# Reading a nanobody interface on an anti-sigma factor antagonist

A leucine on one of the target's helices is the landmark of this binding site, a nonpolar side chain where two loops of the starting nanobody meet. Around it lies a mostly helical surface of methionines, valines and other leucines, along with several polar and charged residues. The target is an anti-sigma factor antagonist from Streptomycetaceae. All structures and binding effects described here are computed predictions, and none is a measurement.

Target sequence: MGRGGDDSARPVEVAVRRSGGAMVLAVRGELDLDSFEPLRAALSEAVRQDASLVVVDMSQVTFCDSSTMNVLLRADADLGPGRLRIAAPSPFVARLFGLVGLQMVLPLRDTVEEALAGSEDLA

Starting nanobody (VHH): EVQLVESGGGLVKPGGSLRLSCAASGRTSRIIVMAWFRQAPGKEREFVSAINKGGITFYADSVKGRFTISRDNAKNSLYLQMNSLRAEDTAVYYCAATYFFVNVRDRNNYGYWGQGTLVTVSS

The predicted pose of the binder on its target:
Amino acid sequence: MGRGGDDSARPVEVAVRRSGGAMVLAVRGELDLDSFEPLRAALSEAVRQDASLVVVDMSQVTFCDSSTMNVLLRADADLGPGRLRIAAPSPFVARLFGLVGLQMVLPLRDTVEEALAGSEDLA
Amino acid sequence: EVQLVESGGGLVKPGGSLRLSCAASGRTSRIIVMAWFRQAPGKEREFVSAINKGGITFYADSVKGRFTISRDNAKNSLYLQMNSLRAEDTAVYYCAATYFFVNVRDRNNYGYWGQGTLVTVSS
Repeated sequence: MGRGGDDSARPVEVAVRRSGGAMVLAVRGELDLDSFEPLRAALSEAVRQDASLVVVDMSQVTFCDSSTMNVLLRADADLGPGRLRIAAPSPFVARLFGLVGLQMVLPLRDTVEEALAGSEDLA
Repeated sequence: EVQLVESGGGLVKPGGSLRLSCAASGRTSRIIVMAWFRQAPGKEREFVSAINKGGITFYADSVKGRFTISRDNAKNSLYLQMNSLRAEDTAVYYCAATYFFVNVRDRNNYGYWGQGTLVTVSS
């Protein structure tokens, strides 16, 4: 548990939509310990619904720290193999993921469309 | 979910070398951090070294320059090369693992532990 009070730079927003059998979580803002709660909550709900595929659209995410990476890893573990994919991370965020090896656990795709590809086969 | 088995401990003279191994089995693909801790008689278990899935390494000050941690993600194995051993390195050495990015030095952040391997450094 790591809360820094109200010193977050700005709020994170998560928009949830369905695309076929998949849930797409479109996230915007800077993700860190003080701001990740909307994402954590949306992922927790996807786990509760036993979603067959969850795509986290990071195209409007400007920063992502290790606390947020843990939120994603927790959701991946709870959903089970192959049911969480990351879409459209910026070059900076993708490089951060590469440095710590996150891409070896969570599939990264360049676009939401690519992250959704093959979801019909999973359903 | 994960089982860890250490090996490679033994008796060695001061200034000598040993190489410890830890074999991980079970659901190893999600392991983000692997670490070595040690416990001398009458002391609490203390951090020695850690490595994350991306290859970033961490060391206790007391072992820097003498010990080298490494990880083979394909073999699900963790290693500790111990050189220039001293009497104060005598301890049971434990392998530990977690699925998350954590403060690697805090033993309470690790959910999986081996049974330990004894290293004795004595004249």

Residues are numbered sequentially along each chain, without an antibody numbering scheme.

All three of the nanobody's binding loops, the CDRs, reach the target. In CDR1, Arg30 forms a salt bridge with target Asp76, and Ile32 rests on the landmark Leu73. In CDR2, Lys53 lies against target Met104 and Val105, while Gly54 hydrogen-bonds to target Val100. In CDR3, Phe100 and Phe101 cover the helical face from target Ser66 to Arg74.

## Design 1: Ile32→Arg

What happens when a long, positively charged arginine replaces the isoleucine in CDR1?

Result: Computed binding goes down relative to the starting design. Ile32 makes a nonpolar contact with target Leu73, whereas the arginine variant cannot be placed reliably on the target. A likely reason is that a leucine offers nothing to compensate a charge drawn out of water. Ile32 stays.

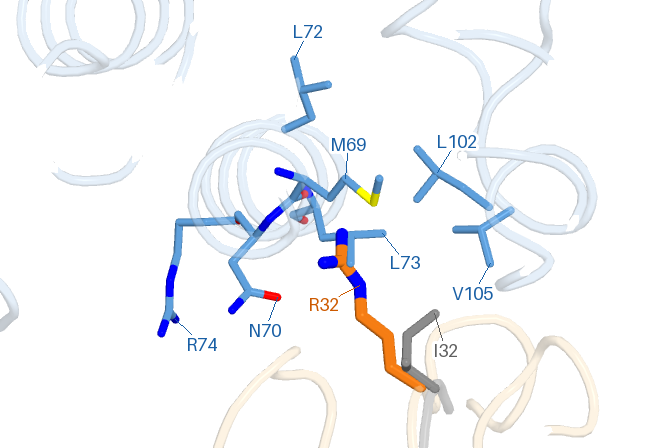
Ile32→Arg, laid onto the earlier design's pose near target Leu73, with the old side chain gray, the new one orange and the target's residues blue. Dashes in these pictures mark polar contacts in a single prediction; the description keeps to bonds found in a majority of the models.

## Design 2: Gly54→Tyr

How does CDR2 respond when its glycine gains an aromatic side chain?

Result: This design scores below the start. Gly54 forms a backbone-to-backbone hydrogen bond with target Val100, and with tyrosine the binding geometry becomes uncertain. Having no side chain, glycine lets two backbones approach closely, which a ring may prevent. The swap is dropped.

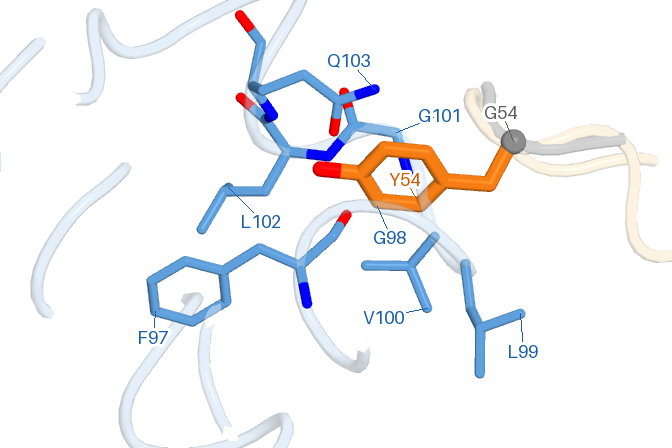
Gly54→Tyr, laid onto the earlier design's pose beside target Leu99, Val100 and Gly101.

## Design 3: Ile32→Phe

What if binder position 32 stays nonpolar but grows into a ring?

Result: The nanobody is predicted to bind worse than the starting design. Where isoleucine meets target Leu73, phenylalanine yields no dependable model of the complex. Both residues are hydrophobic, so size or shape probably matters here too. The start remains the best design so far.

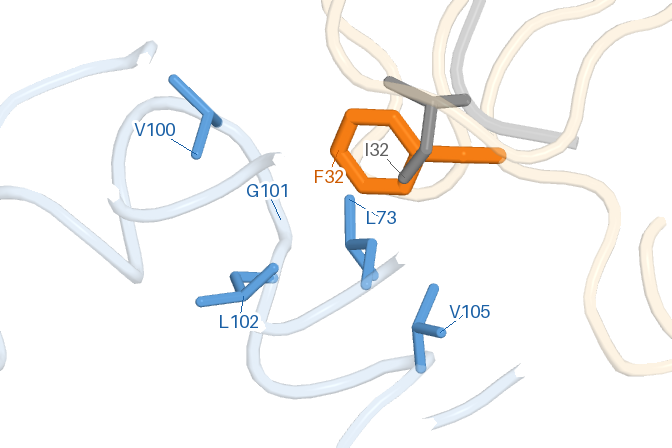
Ile32→Phe, with target Leu73, Leu102 and Val105.

## Design 4: Phe100→Tyr

What does adding a hydroxyl to this CDR3 ring do?

Result: Computed binding goes up over the start. Like phenylalanine, tyrosine lies against target Asn70, Leu73 and Arg74, and it adds a hydrogen bond to Arg74. A ring with a polar tip seems well matched to a spot where a leucine sits among polar neighbors. Tyr100 is carried forward in what is now the best design so far.

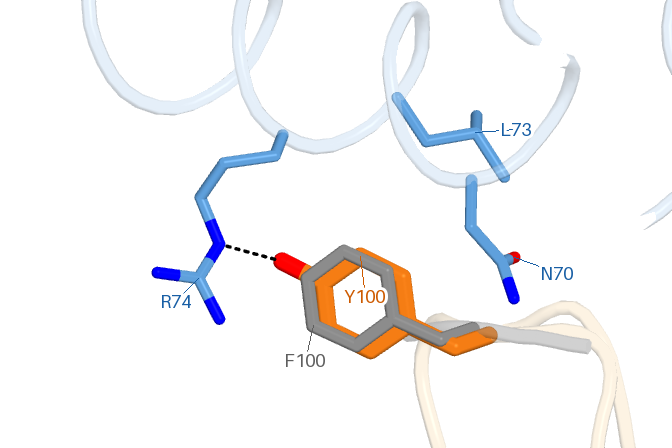
Phe100→Tyr, with target Asn70, Leu73 and Arg74.

## Design 5: Gly54→Ile

With Tyr100 in place, how does a branched aliphatic residue fare at position 54 of CDR2?

Result: It is far inferior by the score to the best design so far. The glycine version holds its backbone hydrogen bond to target Val100, but the isoleucine version finds no convincing placement. Isoleucine branches next to the backbone and restricts its angles. Together with the tyrosine swap, this suggests that the loop needs glycine's small size or its conformational freedom. Gly54 is kept.

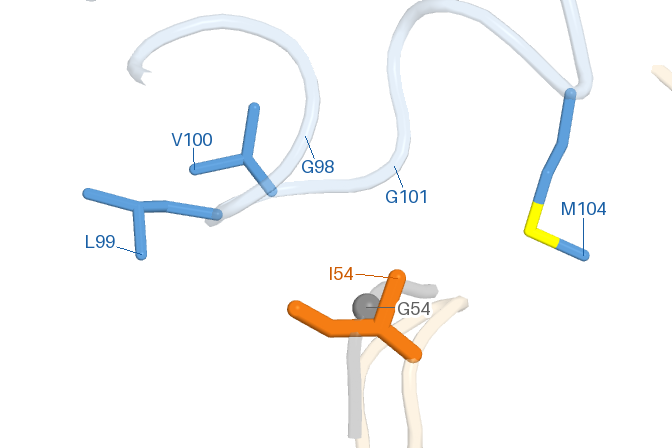
Gly54→Ile, with target Leu99, Val100, Gly101 and Met104.

## Design 6: Tyr100→Glu

Target Arg74 is positively charged, so what follows from putting a negative charge beside it in CDR3?

Result: The swap is predicted to weaken binding greatly. Tyrosine covers target Asn70, Leu73 and Arg74 and hydrogen-bonds to the arginine. With glutamate, the complex is too uncertain to show any salt bridge. A nearby opposite charge apparently cannot make up for losing the ring's broad surface, and Tyr100 stays.

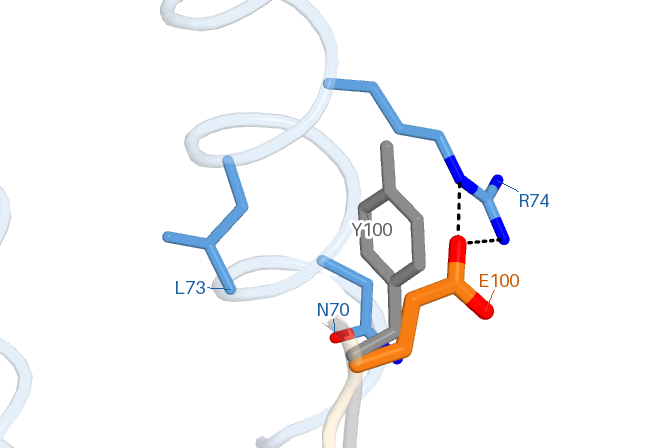
Tyr100→Glu, with target Asn70, Leu73 and Arg74.

## Design 7: Phe101→Gln

How does a flexible, polar amide compare with the neighboring ring in CDR3?

Result: It scores far below the best design so far. In that design, Phe101 touches target Ser66, Met69, Asn70, Leu73, Val100 and Leu102, and its backbone hydrogen-bonds to Asn70. Glutamine leaves the nanobody without a trustworthy position. Much of this patch is nonpolar, so burying an amide there is probably costly. The swap is set aside.

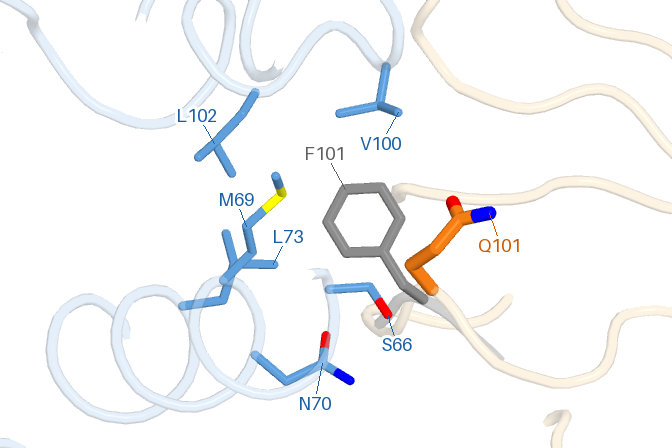
Phe101→Gln, laid onto the earlier design's pose among target Met69, Asn70, Leu73 and Val100.

## Design 8: Phe101→Val

And if the same ring gives way to a small, branched hydrocarbon?

Result: This design is predicted to bind far better than the best design so far. Val101 keeps the contacts with target Ser66, Met69 and Val100 and the backbone hydrogen bond to Asn70, while giving up Leu73 and Leu102. Over in CDR2, Asn52 gains a hydrogen bond to the backbone of target Leu99 and a contact with target Val100.

One reading is that the smaller side chain keeps the patch nonpolar while letting CDR2 settle closer. A residue can touch less of the target and still improve the interface as a whole. Val101 is carried forward with Tyr100.

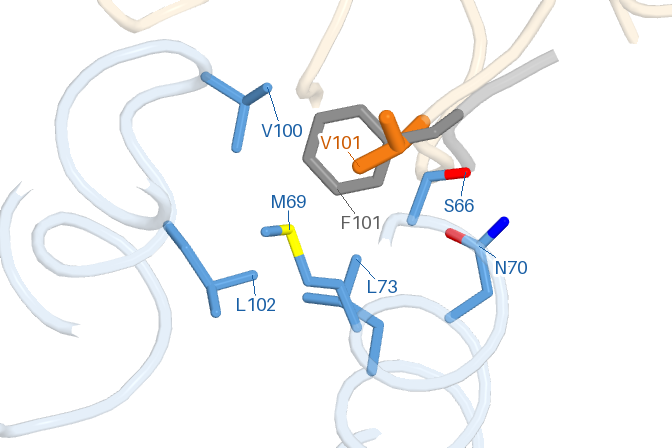
Phe101→Val, with target Ser66, Met69, Asn70, Leu73, Val100 and Leu102.

## Design 9: Tyr100→Trp

What does a larger, double ring do at position 100 of CDR3?

Result: Computed binding goes down sharply. In the best design so far, Tyr100 still rests on target Asn70, Leu73 and Arg74, although its hydrogen bond no longer appears. Tryptophan makes no lasting contact with the target, and the nanobody shifts position. The larger ring probably does not fit the space that tyrosine occupies, so the design keeps Tyr100.

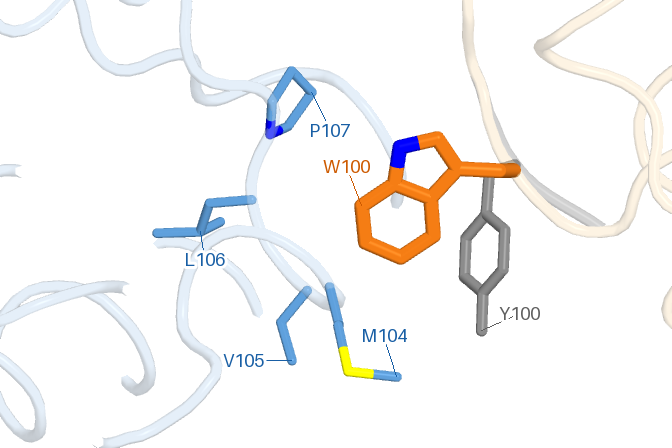
Tyr100→Trp, with the old binder laid onto the new pose and target Met104, Val105, Leu106 and Pro107 drawn.

## Design 10: Ile32→Phe

How does this CDR1 swap behave now that CDR3 carries Tyr100 and Val101?

Result: It scores far below the best design so far. Ile32 again contacts target Leu73, and phenylalanine again leaves the complex poorly defined. Seeing the same direction in two backgrounds supports the inference that a ring is a poor fit here. Ile32 is retained.

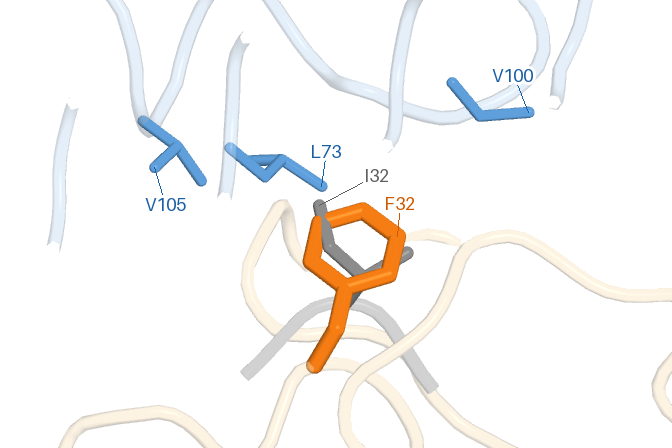
Ile32→Phe, with target Leu73, Val100 and Val105.

## Design 11: Lys53→Trp

What comes of trading the flexible lysine in CDR2 for a bulky aromatic residue?

Result: The nanobody is predicted to bind far worse. Lys53 leans on target Met104 and Val105, presumably through its hydrocarbon stem, while the tryptophan variant has no well-supported binding arrangement. Nonpolar neighbors often welcome a ring, but this one may be too wide and rigid. The swap is discarded.

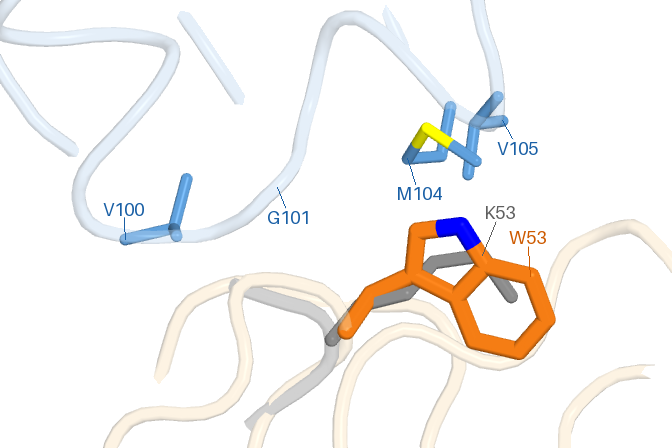
Lys53→Trp, with target Gly101, Met104 and Val105.

## Design 12: Lys53→Leu

What about a medium-sized aliphatic residue at the same CDR2 position?

Result: This design is superior by the score to the best design so far. Leu53 keeps lysine's contact with target Met104 and touches Gly101 in place of Val105. Leucine plausibly suits this uncharged surface because it sheds lysine's charge without adding tryptophan's bulk. Leu53 joins Tyr100 and Val101.

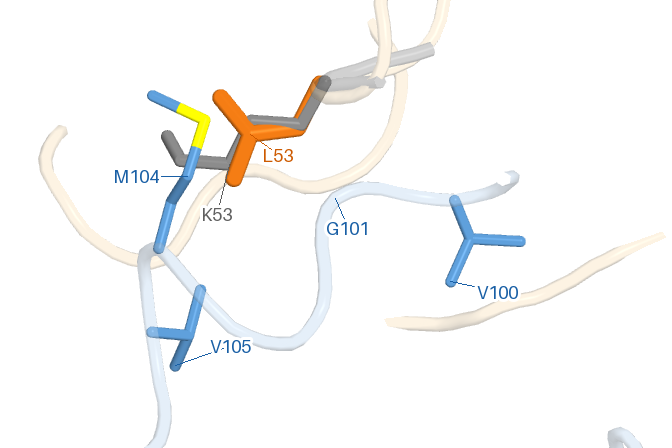
Lys53→Leu, with target Gly101, Met104 and Val105.

## Design 13: Val33→Ile

Does one extra carbon matter at the CDR1 position next to Ile32?

Result: Computed binding is essentially unchanged. Neither valine nor isoleucine consistently touches the target, which fits a conservative swap having little effect. The best design so far keeps Val33.

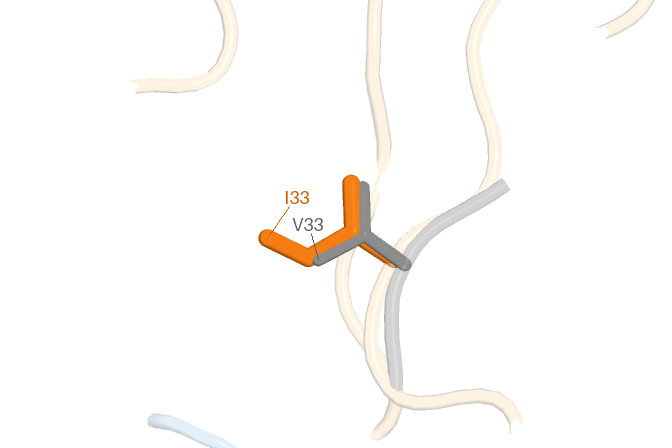
Val33→Ile, with no target residue close enough to be drawn.

## Design 14: Asn52→Ile

What happens when the asparagine in CDR2 becomes a hydrocarbon of similar size?

Result: The swap is predicted to weaken binding. Both side chains touch target Val100, but only asparagine hydrogen-bonds to the backbone of target Leu99. Losing that bond is the likely cost, since even a hydrophobic stretch has polar backbone groups that benefit from a partner. Asn52 stays.

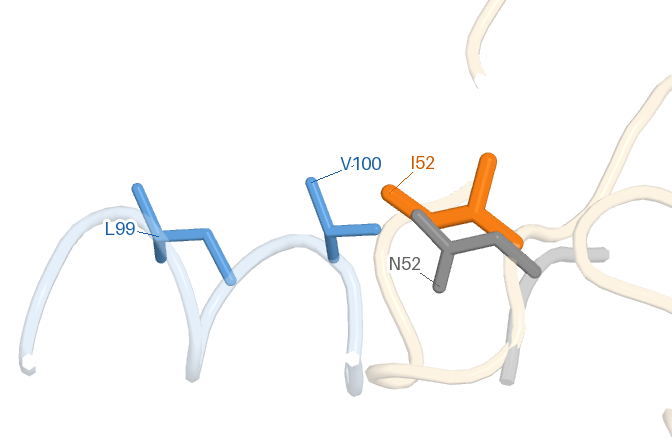
Asn52→Ile, with target Leu99 and Val100.

## Design 15: Tyr100→Val

How does replacing a ring with valine play out at position 100 of CDR3?

Result: Computed binding goes down steeply. Tyrosine spans target Asn70, Leu73 and Arg74, whereas valine reaches only Asn70 and seems too short to cover this face of the helix. Adjacent positions in one loop can evidently favor very different sizes. Tyr100 is kept.

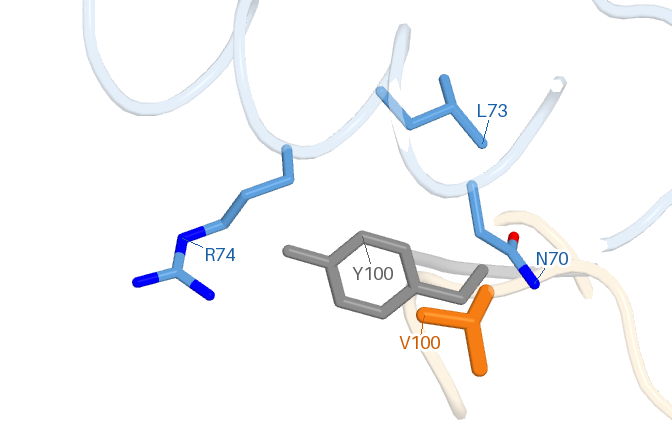
Tyr100→Val, with target Asn70, Leu73 and Arg74.

## The design with Lys53→Leu, Phe100→Tyr and Phe101→Val

Design 12 is the best overall. With these three swaps it is predicted to bind far better than the start, and its interface is modelled with confidence.

Final sequence: EVQLVESGGGLVKPGGSLRLSCAASGRTSRIIVMAWFRQAPGKEREFVSAINLGGITFYADSVKGRFTISRDNAKNSLYLQMNSLRAEDTAVYYCAATYYVVNVRDRNNYGYWGQGTLVTVSS

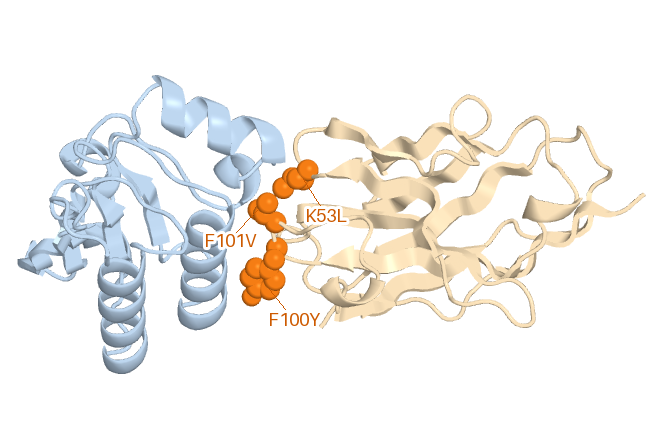
The whole final complex, with the target pale blue, the binder pale orange and the side chains from Lys53→Leu, Phe100→Tyr and Phe101→Val as orange spheres.

## What this target wants from a binder

The predictions favor closely fitted, mostly nonpolar side chains, supported by hydrogen bonds involving the backbone. In CDR3, position 100 does best with a single aromatic ring across target Asn70, Leu73 and Arg74. Tyrosine scores above phenylalanine, though its hydrogen bond is absent from the final model and may not be the whole explanation. Position 101 favors a compact valine against target Ser66, Met69 and Val100.

In CDR2, the predictions favor Asn52 and Gly54 for bonding to the target's backbone, and Leu53 for covering target Gly101 and Met104. In CDR1, they favor Ile32 on target Leu73. The final model also has binder Arg30 paired with target Asp76 and bonded to the backbone of Leu73, and binder Ile56 against target Leu99, but no swap tests either position.

The predictions argue against extra bulk at binder positions 32 and 54, tryptophan at 53 or 100, and removing the ring at 100. They also disfavor a polar glutamine at 101 and giving up the hydrogen-bonding side chain at 52.